Side-chain recognition between a minibinder and a HAD-IA family hydrolase

The target, a HAD-IA family hydrolase from an Acidobacteriota bacterium: MTESNNNGKTKIRLILFDFDGTLVNTTPLILRSFHATWLRVFGFTLTDEDYVRTFGMMILNAFKDLMVQSMGMGLLEKPENLNDYLERKSVAMLPVYREFNLGWHDEMIEPFPEIDLVLKELKAREYRLGVVSSKMRSGVQRGMNIFGMNEMFDIIIGAEDVANHKPHPEPLIKAMEMLDGAPCETIYIGDSTHDITAGRAAGMLVAAVAWGPFPRKDLEDLQPDYLLDAPLQLLEIINN

The starting binder, 80 residues long: MSLREAIEENPAARDLYERLRAGDLDAVYAVAASDDDSPAGKEARLVAAMLAVLYHADPEGFAERTPEDEDDVEELLYGW

Modelled complex:
């Protein structure tokens, strides 16, 4: 038998997913939370495009980056000791952001269209499924409980489960090893440049998804093994 | 330093933790917003921010937490 399929398509047994921006659409929630935080703390807000530019950064670094941008726009006065100001304000802003973000969470998040159909079909084909997220495991669990996704996944790796986070491969390798997988039999599905980098570093196939908040071009430039525009396309690239 | 270590080793951090378990979120926010850039002030601000984040993750369950629950505090500062 000649191998006419690519190796990942023919031999995949383990499928790992990011959560935010991949399985569940959290972008409207995140944007509203940024707007509310900026208004509460500074009395002004930025555009949706300004906030989206920072998606994928660690949250405190996103705050710092946006404050520097606000200073460059003349909306925020530059302090005398910039680094001390950024550290202090970013830390102070985090609980404000979390208050809004967690407070609106359940009413504003939705699964992406067709995700439930894809997950059901993958389970029916007997793939092992996992979630690997930069969120705390409890936060992932909360989102999953709302949509009845919990029973679809064999494992959840959250931020507290690893010492090193994406783009480092540790969380992906941990999920794979706990499910008795091998890199050549594993595909990682994510919506960020960090996901692509982490999956490649883990020796896995990587499918980037364009339905999340990141520009398709930014994902395309990193040359993932697959670039998908809709969840049902996962069923086309994964061979049972 | 983990949040657990701060609570166990720093009486001010322990007092703030107990106040939050008793429902005093305003005290926690006041410390998190402090502009004290001394080493002690920076630590207090981090502790307060982490406590407020944990509170918002489960406000109804916060009173039942113990210091043993509060490992890996730095992770809370970086997660979405």
């Amino acid at each position: 038998m000649t191998e006419s399929n690519n190796n990942g398509k023919t031999k995949i047994r383990l499928i790992l997913f990011d959560f935010d921006g991949t399985l569940v659409n959290t972008t409207p929630l995140i944007l509203r939370s940024f707007h509310a935080t900026w208004l509460r703390v500074f009395g002004f807000t930025l555009t949706d495009e300004d906030y989206v530019r920072t998606f994928g950064m660690m949250i405190l670094n996103a705050f710092k980056d946006l404050m520097v941008q606000s200073m460059g726009m003349g909306l925020l006065e530059k302090p005398e000791n910039l680094n001390d100001y950024l550290e202090r304000k970013s830390v102070a802003m985090l609980p404000v952001y979390r208050e809004f973000n967690l407070g609106w969470h359940d009413e504003m998040i939705e699964p992406f269209p067709e995700i439930d159909l894809v997950l059901k079909e993958l389970k029916a084909r007997e793939y092992r499924l996992g979630v690997v997220s930069s969120k705390m495991r409890s936060g992932v669990q909360r989102g999953m409980n709302i949509f009845g996704m919990n029973e679809m996944f064999d494992i959840i790796i959250g931020a507290e489960d690893v010492a090193n986070h994406k783009p480092h491969p540790e969380p992906l390798i941990k999920a794979m090893e706990m499910l008795d997988g091998a890199p050549c039999e594993t595909i990682y599905i994510g919506d960020s440049t960090h996901d692509i980098t982490a999956g490649r570093a883990a020796g896995m196939l990587v499918a980037a998804v364009a339905w999340g908040p990141f520009p398709r071009k930014d994902l395309e430039d990193l040359q993932p093994d697959y670039l998908l525009d809709a969840p049902l396309q996962l069923l086309e690239i994964i061979n049972n | 330093m983990s949040l657990r270590e701060a609570i166990e080793e720093n009486p001010a951090a322990r007092d703030l933790y107990e106040r939050l378990r008793a429902g005093d979120l305003d005290a926690v926010y006041a410390v998190a917003a402090s502009d004290d850039d001394s080493p002690a002030g920076k630590e207090a601000r981090l502790v307060a921010a982490m406590l407020a984040v944990l509170y918002h993750a489960d406000p109804e369950g916060f009173a039942e937490r113990t210091p043993e629950d509060e490992d890996d505090v730095e992770e809370l500062l970086y997660g979405w």

The site centers on a target helix that presents Val91, Leu94 and Pro95 between two charged regions, Asp84 and Arg88 at one end and Arg98 and Glu99 at the other. The binder lays its fourth helix against this surface, while its terminal Trp80 reaches into a pocket lined by the target's Ile30, Phe34, Phe55, Met57 and Ile59. All structures and changes in binding described here are computed, not measured. Each candidate carries edits to the binder and is compared with the parent, the best design up to that point.

The first candidate changes alanine 32 to arginine, aspartate 35 to tyrosine and arginine 45 to histidine. Predicted affinity falls sharply. No reliable pose emerges, so the new contacts are unknown. In the parent, Asp35 and Arg45 both rest on the target's Arg88, and placing another arginine and a bulky ring nearby may crowd that region.

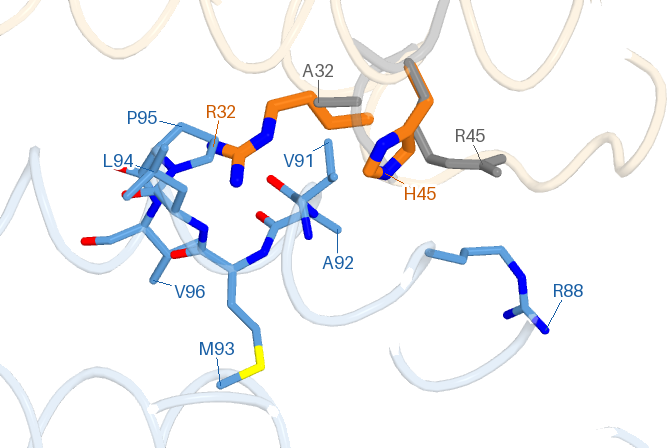
Alanine 32 to arginine and arginine 45 to histidine, laid onto the parent's pose near target Arg88, Val91 and Ala92, with old side chains gray, new ones orange and target residues blue. Throughout, dashed lines are the polar contacts of just the one model drawn; the discussion ignores those that don't recur across predictions.

With alanine 49 to glutamate, valine 53 to isoleucine and leucine 77 to phenylalanine, the binder is predicted to bind far less tightly. The model cannot place it with confidence. The original residues cover the target's Val91, Leu94 and Pro95, and a carboxylate at position 49 would probably be costly to bury against these nonpolar side chains.

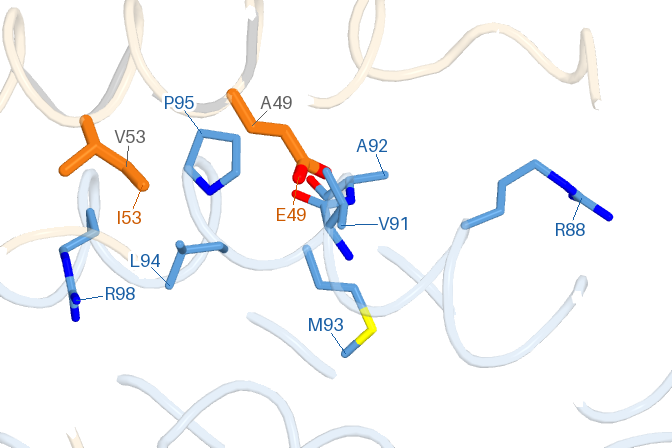
Valine 53 to isoleucine and alanine 49 to glutamate, laid onto the parent's pose beside target Val91, Leu94, Pro95 and Arg98.

Tyrosine 29 to asparagine, alanine 33 to methionine and tryptophan 80 to methionine, weighed against the parent, give roughly a tie in predicted binding. Asn29 gives up the tyrosine's hydrogen bonds to the target's Pro95 backbone and Glu99. The flexible Met80 still fills the pocket, adds target Thr54, and trades hydrogen bonds with Met57 and Arg98 for backbone bonds to Tyr97 and Asn101. Gains and losses may cancel, and the parent stays.

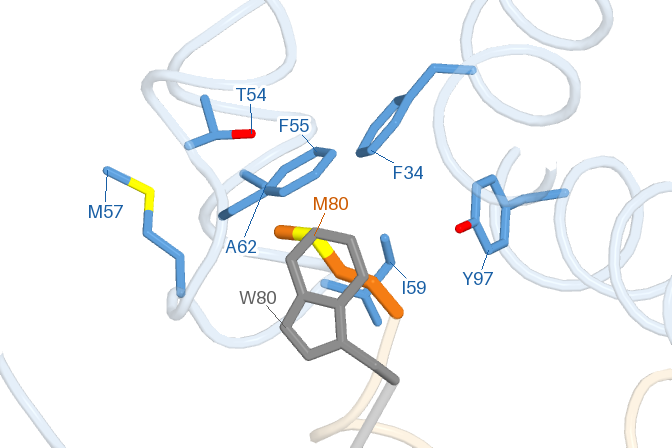
Tryptophan 80 to methionine among target Phe34, Thr54, Phe55, Met57 and Ile59.

In the candidate with valine 53 to tyrosine, aspartate 72 to histidine and tryptophan 80 to isoleucine, the modelled interaction is weakened. Ile80 remains in the pocket and Tyr53 touches the same target residues as the valine, but the pose shifts. The binder's Tyr29 leaves the target's Pro95 and Glu99 for Arg88. The larger ring at position 53 may be pushing the binder out of register.

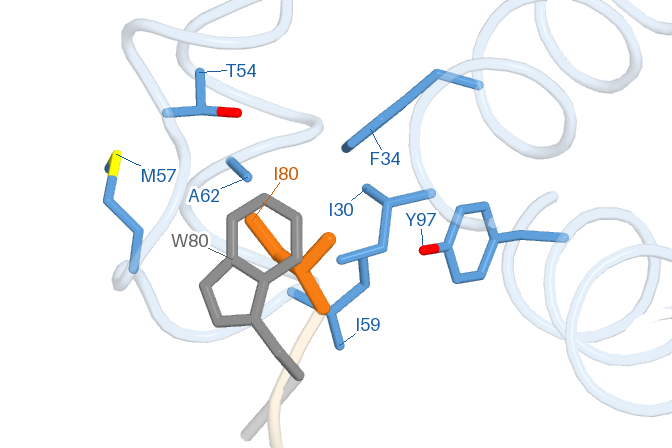
Tryptophan 80 to isoleucine among target Ile30, Phe34, Thr54, Ile59 and Ala62.

A candidate carrying tyrosine 29 to leucine, alanine 57 to asparagine and tryptophan 80 to proline is set against the parent, and its computed binding is inferior. Leu29 still touches the target's Pro95 but cannot form the tyrosine's hydrogen bonds. Pro80 packs only against target Ile30, so its short ring probably leaves much of the pocket empty.

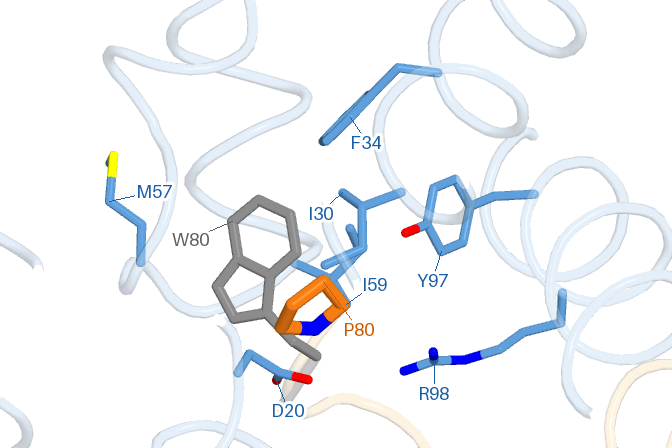
Tryptophan 80 to proline near target Ile30, Phe34, Ile59 and Arg98.

Once glutamate 75 to isoleucine, leucine 77 to arginine and glycine 79 to alanine are introduced, the predicted interaction weakens greatly. No dependable pose remains. In the parent, Leu77 lies against the target's Leu94 and the Gly79 backbone binds Arg98. An arginine at 77 would put charge on a nonpolar surface near that target arginine, a plausible but unisolated cause.

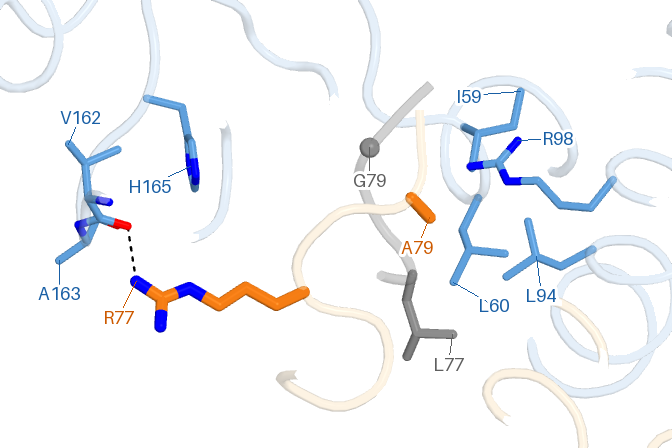
Glycine 79 to alanine and leucine 77 to arginine near target Leu60, Leu94 and Arg98.

The next candidate changes tyrosine 29 to arginine, glutamate 75 to phenylalanine and tryptophan 80 to phenylalanine. Predicted affinity improves. Arg29 replaces the tyrosine's contacts with a salt bridge to the target's Glu99. Phe75 finds target Met136, Ala159 and Glu160, where the glutamate had no lasting partner. Phe80 loses Met57 but reaches Thr54 and Ala62 in the pocket, and its backbone binds target Tyr97 and Asn101. The binder's Lys42 and Arg45 also gain salt bridges, to Asp84 and Glu87 respectively. The credit cannot be divided, and all three edits pass into the new parent.

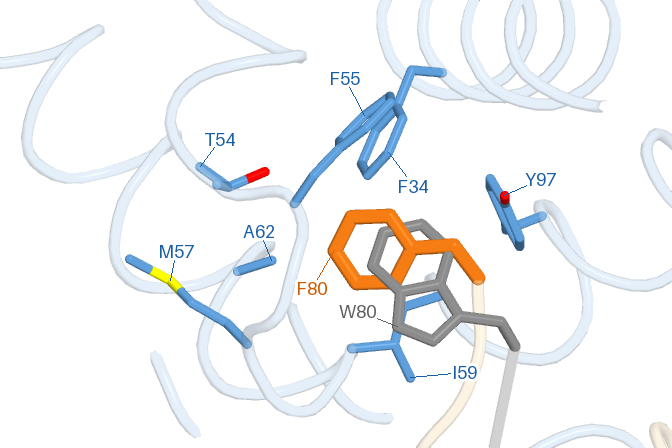
Tryptophan 80 to phenylalanine among target Phe34, Thr54, Phe55, Ile59, Ala62 and Tyr97.

With alanine 33 to arginine, aspartate 35 to asparagine and leucine 46 to isoleucine, the binder is expected to hold the target much less tightly. Ile46 meets the target's Val91 as the leucine did, Arg33 finds no stable partner, and Asn35 only grazes Arg88. These small changes hardly explain the loss, though a more positive surface may suit target Arg88 poorly.

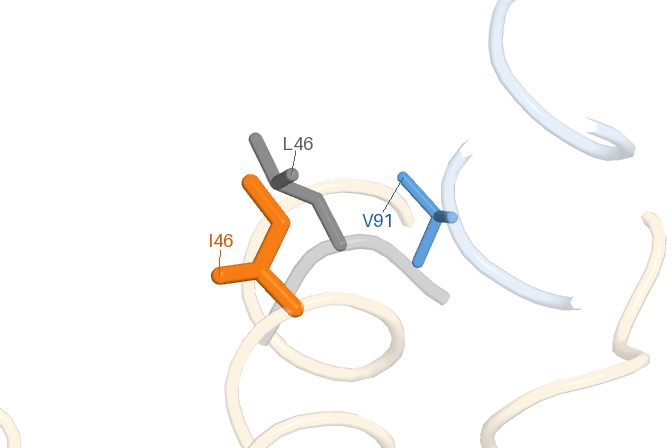
Leucine 46 to isoleucine beside target Val91.

Arginine 29 to proline, alanine 52 to methionine and phenylalanine 80 to glutamate, compared for predicted binding, leave a large advantage to the parent. The candidate has no trustworthy pose, and each edit offers a possible reason. Proline disturbs a helix and cannot pair with the target's Glu99, methionine needs more room against Pro95, and glutamate brings charge to a nonpolar pocket.

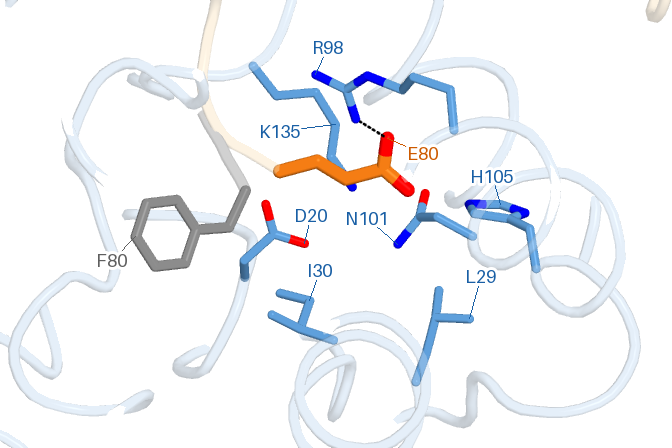
Phenylalanine 80 to glutamate near target Asp20, Ile30, Arg98 and Lys135.

In the candidate with aspartate 35 to valine, arginine 45 to tryptophan and alanine 52 to isoleucine, the computed interaction is greatly weakened. Val35 loses the target's Arg88, while Ile52 keeps Pro95 and adds Glu99. Trp45 touches only target Ala92, where the arginine paired with Glu87 and lay along Arg88 and Val91. The binder's Lys42 now approaches the like-charged Arg88, so the charge pairing at this end appears to suffer.

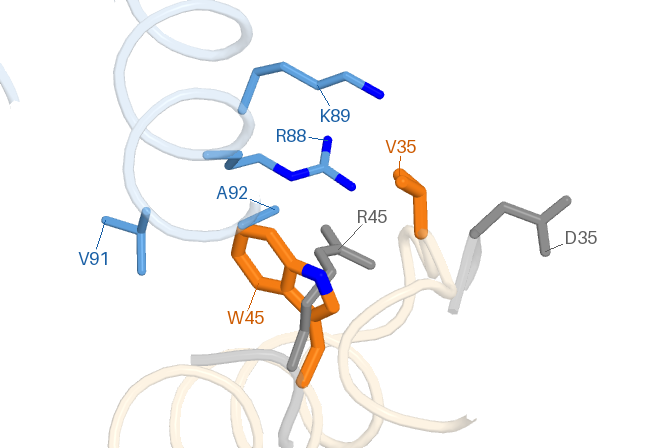
Arginine 45 to tryptophan and aspartate 35 to valine near target Arg88, Val91 and Ala92, with the parent laid onto the new pose.

A candidate with alanine 32 to leucine, lysine 42 to proline and phenylalanine 80 to tryptophan is measured against the parent only in the model, where its binding is far inferior. Pro42 loses the salt bridge to the target's Asp84, and the bridges from binder Arg29 to Glu99 and from binder Asp37 to Arg88 also vanish. Trp80 regains its hydrogen bond to target Met57 but loses Ala62, Tyr97 and Asn101. The missing ion pairs probably contribute to the decline.

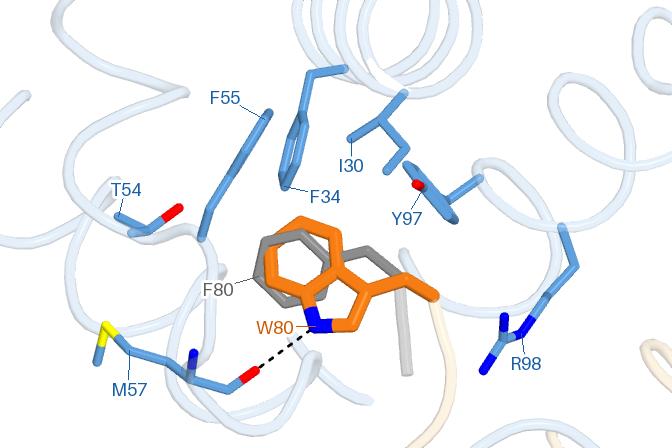
Phenylalanine 80 to tryptophan among target Ile30, Phe34, Thr54, Phe55 and Met57.

Once leucine 46 to phenylalanine, phenylalanine 75 to lysine and glycine 79 to glutamate are introduced, the predicted interaction strengthens. Lys75 keeps contact with the target's Ala159 and adds hydrogen bonds to His165 and the Val162 backbone. Glu79 preserves the backbone bond to target Arg98, while also lying against Lys135 and hydrogen bonding to the Met136 backbone. Phe46 merely brushes target Leu60 and Val91, so the new polar contacts seem the likelier source of the gain. This candidate becomes the parent, with all three edits.

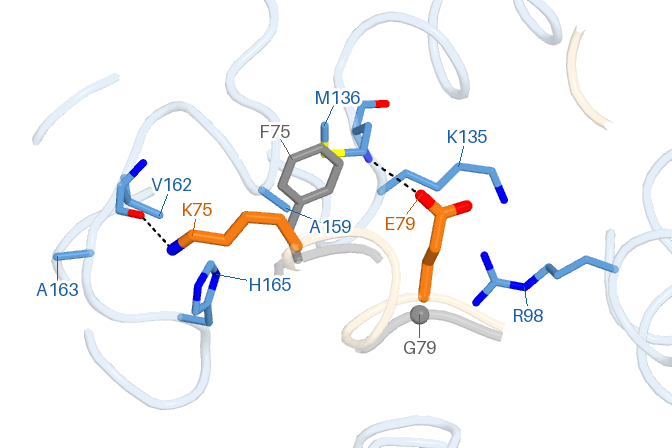
Phenylalanine 75 to lysine and glycine 79 to glutamate near target Arg98, Lys135, Met136, Val162 and His165.

Another candidate changes lysine 42 to glutamine, histidine 56 to aspartate and lysine 75 to glutamate. Predicted affinity drops steeply. Gln42 no longer pairs with the target's Asp84, and Asp56 places a negative charge close to Glu99. Glu75 keeps a hydrogen bond to target His165 but loses Val162 and lies against Glu160. Each edit makes the binder more negative opposite an acidic residue, which probably explains the result.

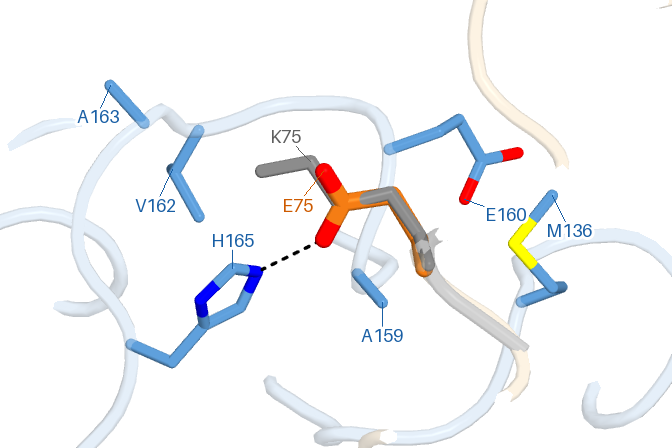
Lysine 75 to glutamate near target Ala159, Glu160, Val162 and His165.

With histidine 56 to aspartate, glutamate 79 to glycine and phenylalanine 80 to tryptophan, the binder is modelled as binding far less tightly. Asp56 makes only glancing contact with the target's Glu99, and Gly79 gives up Lys135 and Met136. The binder's Lys75 also loses its bond to His165. Trp80 retains all the phenylalanine's partners and adds Met57, so the contacts point more toward the other two edits.

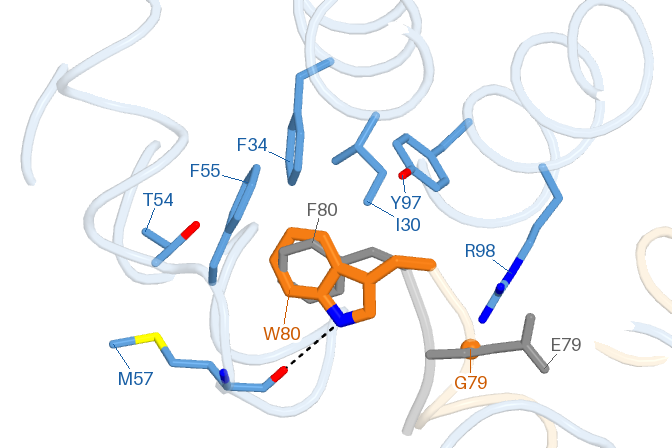
Phenylalanine 80 to tryptophan and glutamate 79 to glycine near target Phe34, Phe55, Met57 and Arg98.

Phenylalanine 46 to leucine, lysine 75 to glutamate and glutamate 79 to glycine, judged on predicted binding, give the parent a wide advantage. All three restore starting residues. Leu46 settles back on the target's Val91, but Glu75 lies against Met136 and Glu160 without the lysine's hydrogen bonds, and Gly79 keeps only its bond to Arg98. Arg29 and Phe80 evidently cannot sustain the parent's predicted binding without these residues.

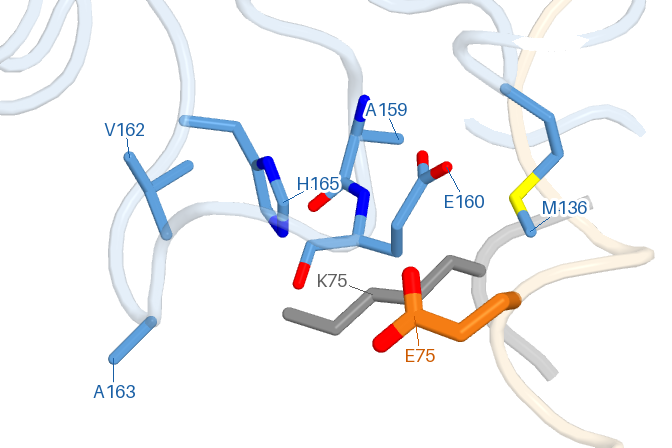
Lysine 75 to glutamate near target Met136, Glu160, Val162 and His165.

In the candidate with arginine 29 to lysine, methionine 50 to arginine and leucine 76 to tyrosine, the predicted interaction is much weakened. Its pose is too uncertain to read. In the parent, Met50 sits just within reach of the target's Leu94, and Leu76 rests on Met136 while its backbone binds Arg98. Charge at the first position or bulk at the second may be at fault, since Lys29 at least retains the charge that paired with target Glu99.

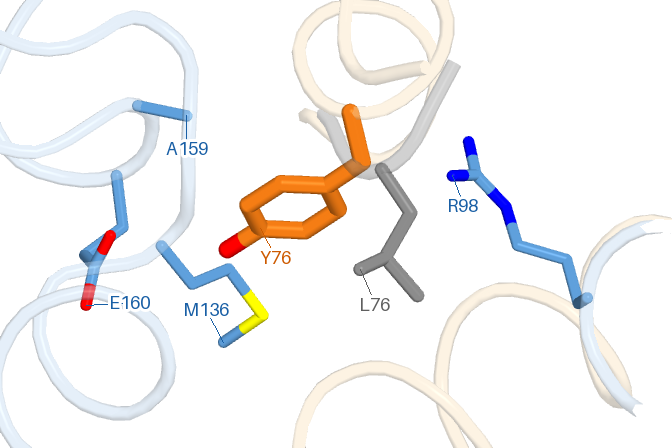
Leucine 76 to tyrosine near target Arg98, Met136, Ala159 and Glu160.

The best design overall comes from the twelfth candidate and carries Arg29, Phe46, Lys75, Glu79 and Phe80. It is predicted to bind far better than the starting binder, with a confidently modelled interface.

Its sequence: MSLREAIEENPAARDLYERLRAGDLDAVRAVAASDDDSPAGKEARFVAAMLAVLYHADPEGFAERTPEDEDDVEKLLYEF

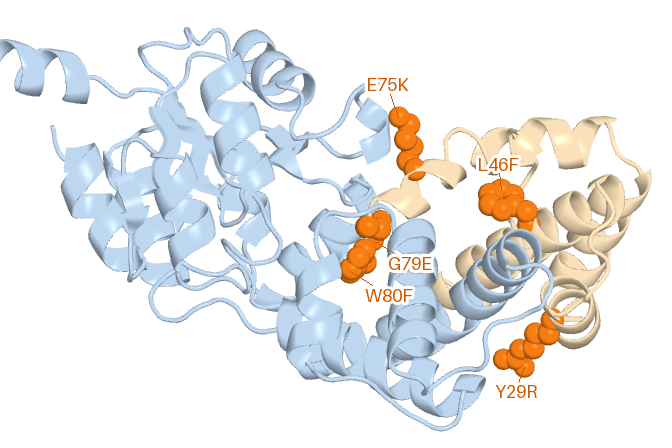
The final complex, with the target pale blue, the binder pale orange and side chains that differ from the start shown as orange spheres.

For this target, the predictions favor a compact nonpolar center flanked by matched charges. Binder Ala49, Ala52 and Val53 cover the target's Val91, Leu94 and Pro95, and every candidate that enlarges one of them fares worse. Around them, the favored arrangement pairs binder Arg29 with Glu99, Lys42 with Asp84 and Asp37 with Arg88, and keeps Arg45 against Arg88 and Val91.

At the binder's C-terminus, the models favor a hydrophobic residue at 80 large enough to fill the pocket, with phenylalanine in the best design. They also favor leucines at 76 and 77, backbone hydrogen bonds to the target's Arg98, a lysine at 75 reaching Val162 and His165, and a glutamate at 79 beside Lys135 and Met136. They disfavor acidic residues at 56 and 75, charge on the nonpolar surfaces or in the pocket, and proline at 29, 42 or 80. Because the edits come in groups, these preferences are inferences about combinations and remain uncertain for any single position.